# Fitting a minibinder to a STAS/SEC14 domain

This site poses a problem of mixed chemistry. Leucine, valine, isoleucine and aromatic side chains lie among amides, hydroxyls, charges and exposed loop backbone, so a binder has to cover nonpolar surface without stranding the polar groups beside it. The target is a STAS/SEC14 domain-containing protein from Bacteroidota, and the binder is a three-helix miniprotein of 63 residues.

Target sequence: MSTVVSQAEKVTIKEQTDVQAAMITFHGSLKSEEYRAAMLSNYDLCQQPHIKNWLQNNTDAGVLSLDDQKWVSENLIPKAAQEVEKIAVVVSKDVFRKFAAKNILDKQKGKLNFQYFNNLEDAKAWLKA

Starting binder: SSPQELSQMVQILLVLAEFVPPSKKPAVDKVLSDVERAPEDERVIKGLEDLIDEFIEMIRRAQ

Backbone model:
Amino acid sequence: MSTVVSQAEKVTIKEQTDVQAAMITFHGSLKSEEYRAAMLSNYDLCQQPHIKNWLQNNTDAGVLSLDDQKWVSENLIPKAAQEVEKIAVVVSKDVFRKFAAKNILDKQKGKLNFQYFNNLEDAKAWLKA
Amino acid sequence: SSPQELSQMVQILLVLAEFVPPSKKPAVDKVLSDVERAPEDERVIKGLEDLIDEFIEMIRRAQ
């Protein structure tokens, strides 16, 4: 197994072969350029034919600027949706509890399944289903 | 709410916004402007939470 690391200690990118996922994990806040480069690196990994899923662990993620958040929703997610079958995002338990939707974006016909989770184990179980 | 949790809620709103009618863009822009102006204001945070709930309901009804 190999690990792809695009940033020093604030972000880790690796393959999770048990769930066929490109996994990106954030620890704290990154500068915009570093954040966007990391997200694009995970997208590049998704283009490999054995990668079916995007797994994002935001449990320890820091604050993201509004411009970067708009860039994600408007540019990155549409690109990733063309390459992956499922996107799983782990968020804090308090955020998850407020919006306890098991399938916020339940089956978009012929497109992307996108779900939020409060722990990595549940996210991986869903990716295997 | 912590600044990290607020950031995560904004991310959720913006993802959901891609799956609702474009006519909702002014409501999203207003909430984002309010969050930028007054992120600790309870009324601003409530407005963000309410819009997220509205979008979740809209998306579920469309499925």

Nothing here is measured in a laboratory: both the structures and the effects of each change are computed. Every step makes one or two replacements in the current lead, the best binder so far.

## Helix 1 and the surface from target Q69 to Y116

Step 1. Is the effect of L14→S on affinity enhancing, neutral or detrimental?

Prediction: Detrimental. L14, on the binder's first helix, rests against target Q69 and K70. Serine gives up that packing and makes a backbone hydrogen bond with target S73, while binder S7 and Q11 lose their hydrogen bonds to Q69. The new bond apparently cannot repay those losses, and the starting design remains the lead.

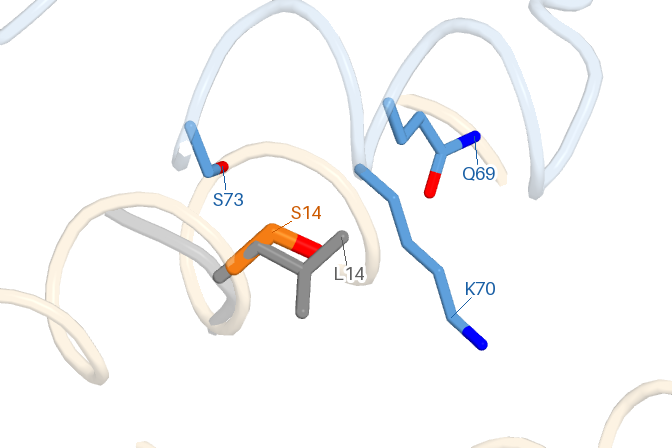
L14→S, with the old side chain in gray, the new one in orange, and target Q69, K70 and S73 in blue. Only one of the repeated predictions is pictured each time, with dashes for its possible hydrogen bonds; the text counts only contacts that most of the models share.

Step 2. Would dropping L14→V mean missing a better binder?

Prediction: No, modelled binding declines. Valine keeps contact with target Q69 and meets S73, but no longer reaches K70. Being nonpolar seems insufficient here: valine is shorter than leucine, and its branch next to the backbone suits a helix less well.

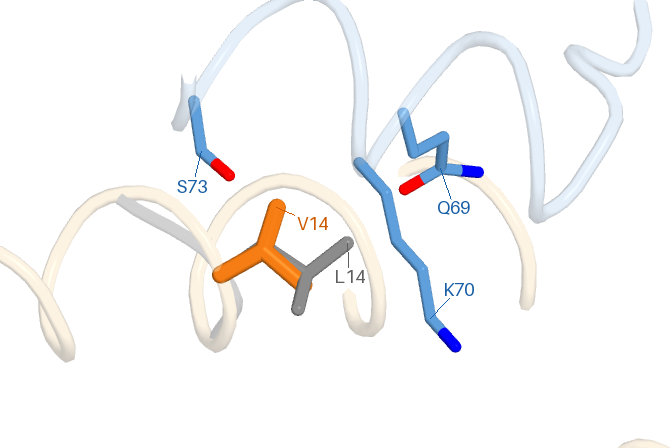
L14→V beside target Q69, K70 and S73.

Step 3. Does I12→Y do anything to binding at all?

Prediction: Yes, it weakens computed binding. I12 on helix 1 sits against target Y116, and tyrosine adds contact with target F99. However, binder Q8 loses its hydrogen bonds to target S92, and binder I56 comes away from F99. The larger ring may win its contact at its neighbors' expense, so I12 stays.

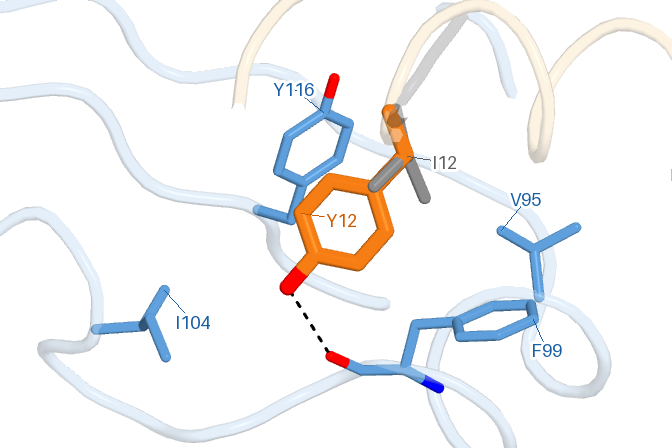
I12→Y among target V95, F99, I104 and Y116.

Step 4. If the current lead acquires L14→Y and V15→T, which way does binding move?

Prediction: Downward, most likely. Tyrosine keeps leucine's contacts with target Q69 and K70 and adds S73. Next door, threonine lies against target F114 as valine does, and also hydrogen-bonds to target Y116. These added contacts do not explain the decline, and neither replacement can be blamed alone. Both are set aside.

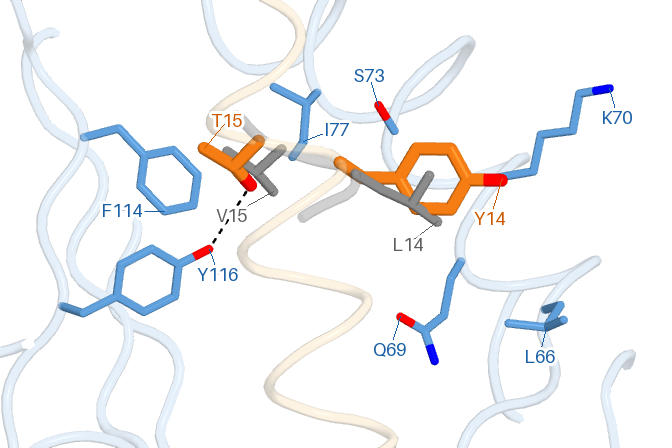
L14→Y and V15→T with target Q69, K70, S73, F114 and Y116.

Step 5. How should the effect of L14→N on affinity be classified?

Prediction: Strongly detrimental. Where leucine leans on target Q69 and K70, asparagine only grazes Q69 and S73. It is close to leucine in size but polar and a poorer helix former, which plausibly accounts for the loss. L14 stays.

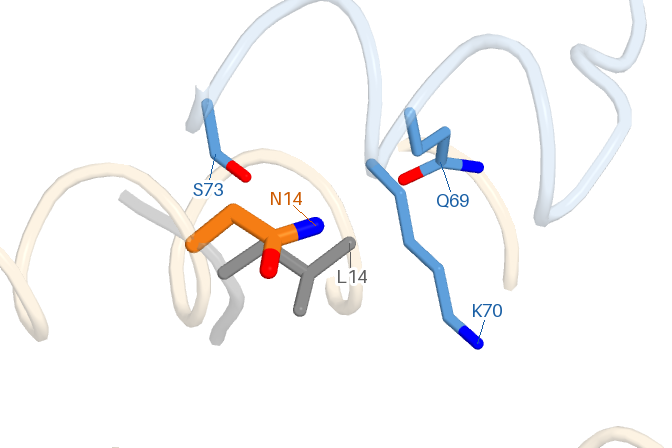
L14→N near target Q69, K70 and S73.

## Around target F114, F99 and L66

Step 6. Would passing over V15→M together with D53→F mean missing a better binder?

Prediction: Yes, the pair is expected to bind better, and it enters the current lead. Methionine retains valine's contact with target F114 and extends to I77. On helix 3, aspartate hardly meets target F99, whereas phenylalanine settles against F99 and K102. Both replacements bring more nonpolar surface to the target, a likely benefit, but this step cannot divide the credit.

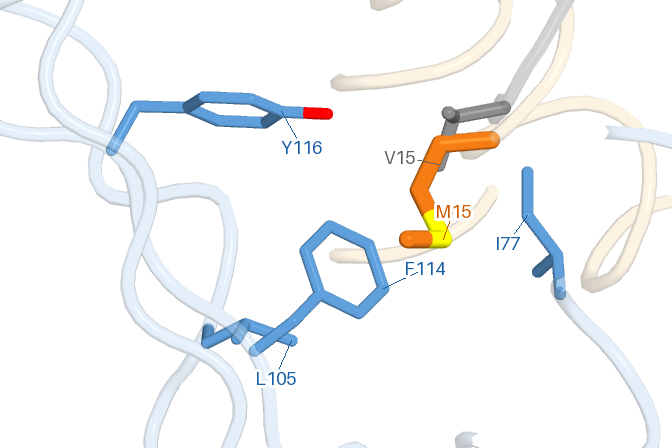
V15→M among target I77, L105, F114 and Y116.

Step 7. Does V10→T make any difference to binding?

Prediction: Yes, it strengthens modelled binding, and T10 is carried forward. Valine at this helix 1 position touches target L66 and Q69. Threonine, of nearly the same shape, keeps L66 and hydrogen-bonds to Q69. Its methyl and hydroxyl seem well matched to a spot between a leucine and an amide. Binder Q8 also regains a hydrogen bond to target S92 that disappears in step 6.

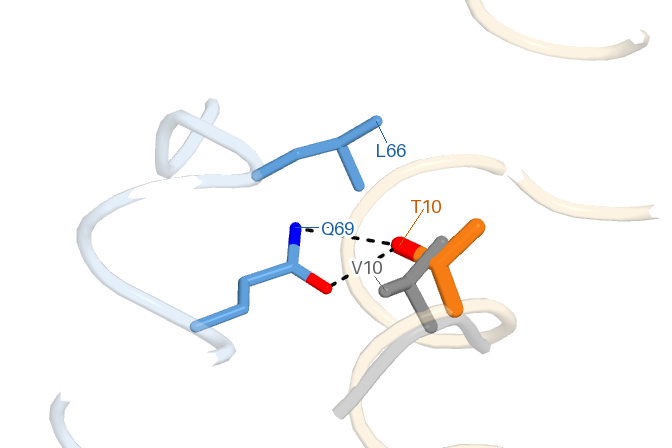
V10→T beside target L66 and Q69.

## The target stretch from V91 to I104

Step 8. Suppose the current lead takes on E5→D. Where does binding go?

Prediction: Probably nowhere, so E5 stays. Either acid, early in helix 1, touches target V95 and sits near the like charge of target D94. Aspartate gains a hydrogen bond to target S92 as binder Q8 loses one, which may amount to an even trade.

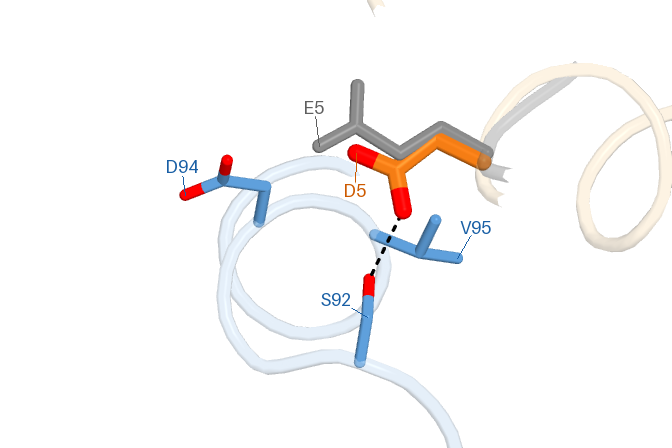
E5→D near target S92, D94 and V95.

Step 9. Taken together, are Q8→V and L32→V enhancing, neutral or detrimental?

Prediction: Detrimental by a wide margin. Q8 on helix 1 hydrogen-bonds to the backbone of target N58 and S92 and to the S92 side chain. Valine still touches target V91 and V95, and adds Y116, but cannot make those bonds, and the binder shifts on the target. On helix 2, position 32 contacts target L66 either way. The lost polar network is the likelier cause, though the two replacements are not separated.

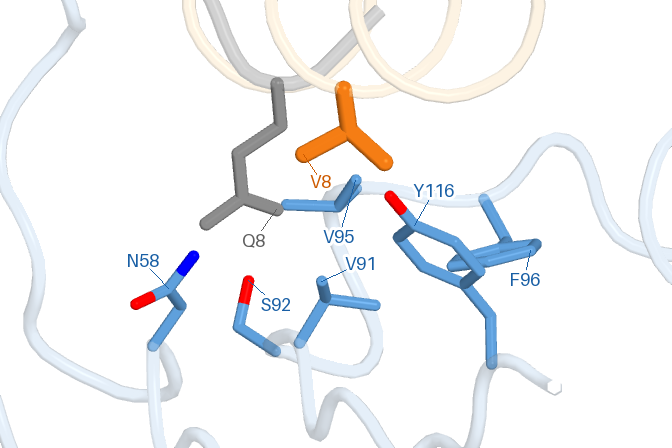
Q8→V with target N58, V91, S92, V95 and Y116.

Step 10. Is a better binder missed if F53→N with A62→S is left out?

Prediction: No, computed binding is about the same, and the lead is unchanged. Asparagine touches target F99 as phenylalanine does, while position 62, near the end of helix 3, has no lasting target contact in either form. The ring at 53 thus looks dispensable. The gain in step 6 may owe more to M15 or to removing the aspartate.

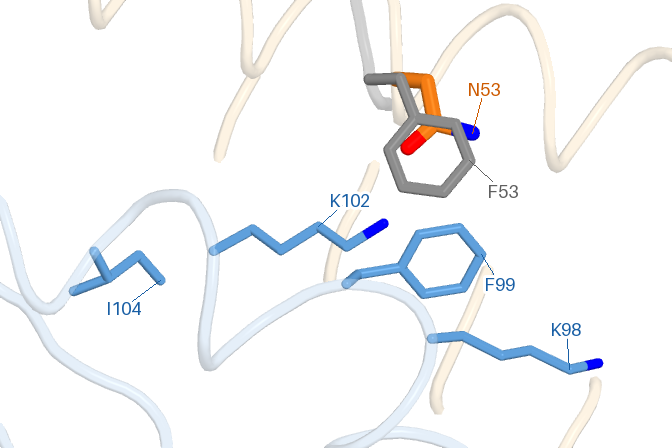
F53→N beside target K98, F99, K102 and I104.

Step 11. Does R60→H affect binding at all?

Prediction: Not really, it comes out neutral, and R60 stays. Both side chains only brush target K102, N103 and I104 from helix 3, so there is probably little to gain or lose in the exchange.

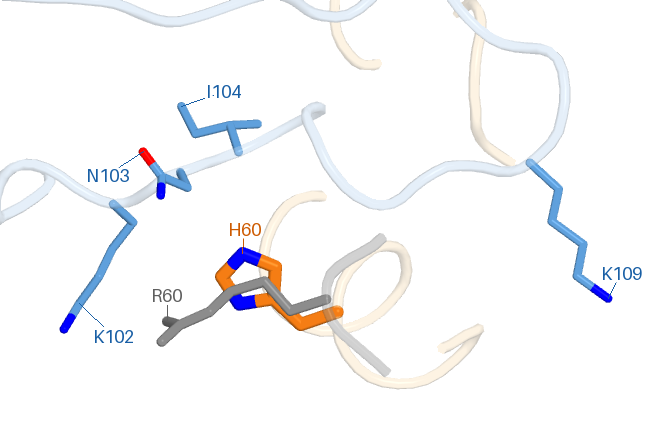
R60→H near target K102, N103 and I104.

## Helix 1 between the target's G62 loop and K98

Step 12. With Q4→G in the current lead, which direction does binding take?

Prediction: Most likely downward. Q4 lies against target G62, whereas glycine, having no side chain, scarcely reaches the loop from A61 to V63. Binder T10 also loses target L66, and binder M15 loses target I77. Glycine may both remove a contact and loosen the start of the helix.

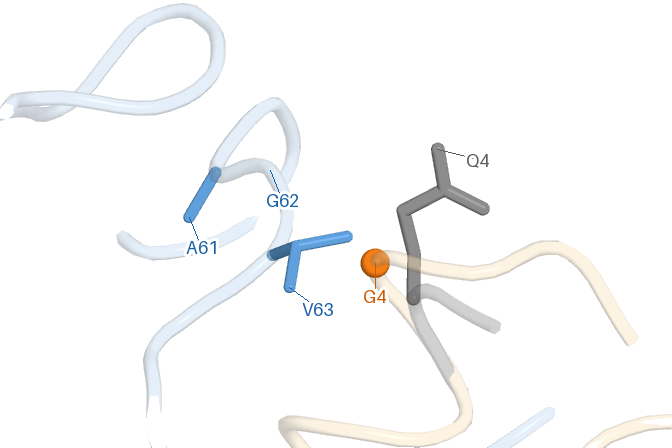
Q4→G beside target A61, G62 and V63.

Step 13. Does M9→E count as enhancing, neutral or detrimental for affinity?

Prediction: Severely detrimental. Methionine rests on target F99. Glutamate keeps that contact and forms a salt bridge with target K98, but the binder moves, taking its Q4 off target G62 and its E5 off target V95. A charge seems ill suited to this largely nonpolar spot, even with a partner available.

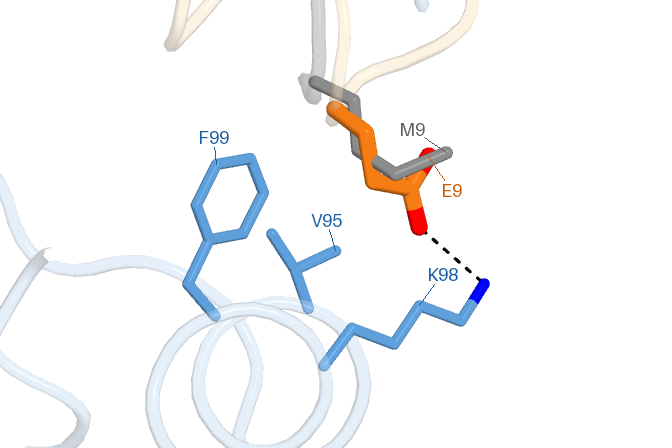
M9→E with target V95, K98 and F99.

Step 14. Would discarding Q11→F with E49→W forfeit a better binder?

Prediction: No, expected binding falls. Q11 touches target L64 and Q69, with a backbone hydrogen bond to the latter, while phenylalanine instead meets target Q56, V72 and V89. On helix 3, tryptophan trades the salt bridge to target K98 for packing against K98 and F99, and binder M9 loses F99. Each ring displaces a polar interaction, and either could be responsible.

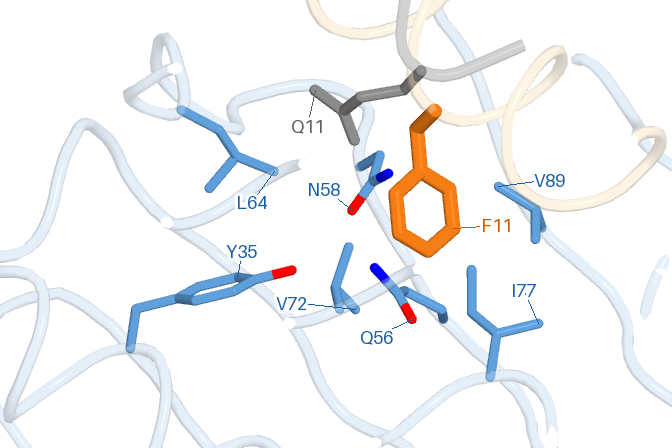
Q11→F among target Q56, L64, V72 and V89.

Step 15. Does M9→L change binding?

Prediction: Not appreciably, so M9 stays. Leucine preserves the contact with target F99 and also touches K98. Set beside step 13, this suggests that nonpolar character matters more here than exact shape.

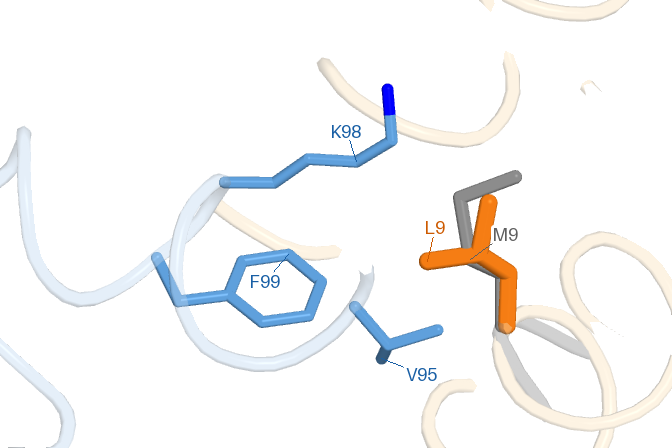
M9→L with target V95, K98 and F99.

## Along the target from V63 to I77

Step 16. If S7→D enters the current lead, which way does binding move?

Prediction: Sharply downward. Like serine, aspartate at this helix 1 position touches target V63 and hydrogen-bonds to the L64 backbone, and it adds a bond to target Q69. Nearby, binder Q4, T10 and Q11 lose their packing against target G62, L66 and L64, respectively. Aspartate's own contacts do not explain so large a fall, but stripping water from a carboxylate in a close-fitting site may be costly.

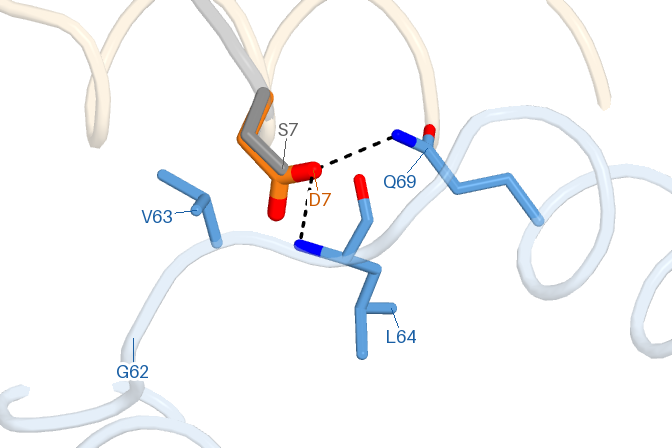
S7→D beside target G62, V63, L64 and Q69.

Step 17. Is E18→L enhancing, neutral or detrimental for affinity?

Prediction: Enhancing, and L18 joins the current lead. Glutamate, late in helix 1, only skims target S73, while leucine fits against both S73 and I77. Binder M15 also touches I77, so the replacement probably extends an existing nonpolar patch.

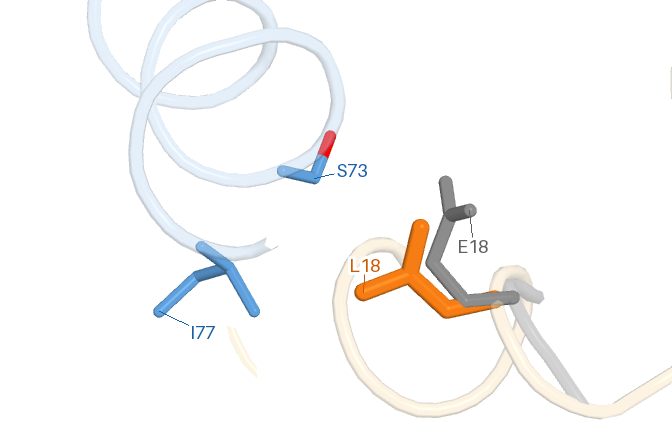
E18→L beside target S73 and I77.

## The whole interface

The best design carries V10→T, V15→M, E18→L and D53→F. It is predicted to bind far better than the start, and its interface is modelled with confidence.

Final binder: SSPQELSQMTQILLMLALFVPPSKKPAVDKVLSDVERAPEDERVIKGLEDLIFEFIEMIRRAQ

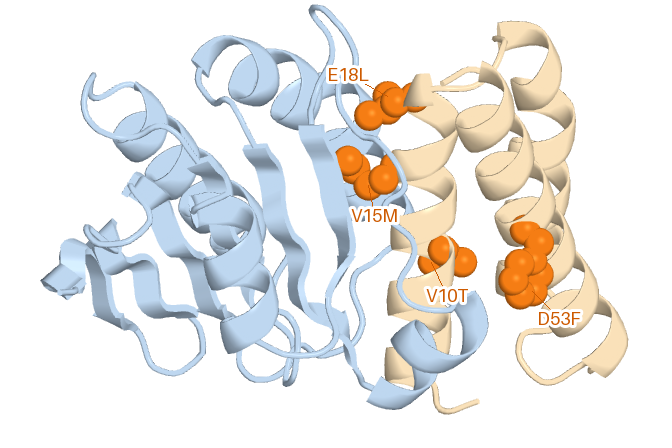
The final complex, with the target in pale blue, the binder in pale orange, and side chains that differ from the start as orange spheres.

The predictions favor an interface carried by binder helix 1, with uncharged polar residues facing the target's loops and Q69. That means glutamine at 4 against target G62, a small serine at 7 by the target L64 backbone, glutamine at 8 bridging target N58 and S92, and threonine at 10 and glutamine at 11 beside target Q69.

Elsewhere they favor nonpolar side chains of suitable size: methionine or leucine at 9 against target F99, isoleucine at 12 against target Y116, leucine at 14 along target Q69 and K70, and methionine at 15 with leucine at 18 over target I77. Helix 3 covers target F99 and pairs its E49 with target K98, while positions 53, 60 and 62 tolerate the replacements tried. The evidence for 8, 11, 15 and 49 comes from paired replacements and is less certain.

The predictions argue against an acid at 7 or 9, glycine at 4, tyrosine at 12, and shorter or polar side chains at 14. They also caution against adding a hydrogen bond, salt bridge or ring at the cost of the fit around it.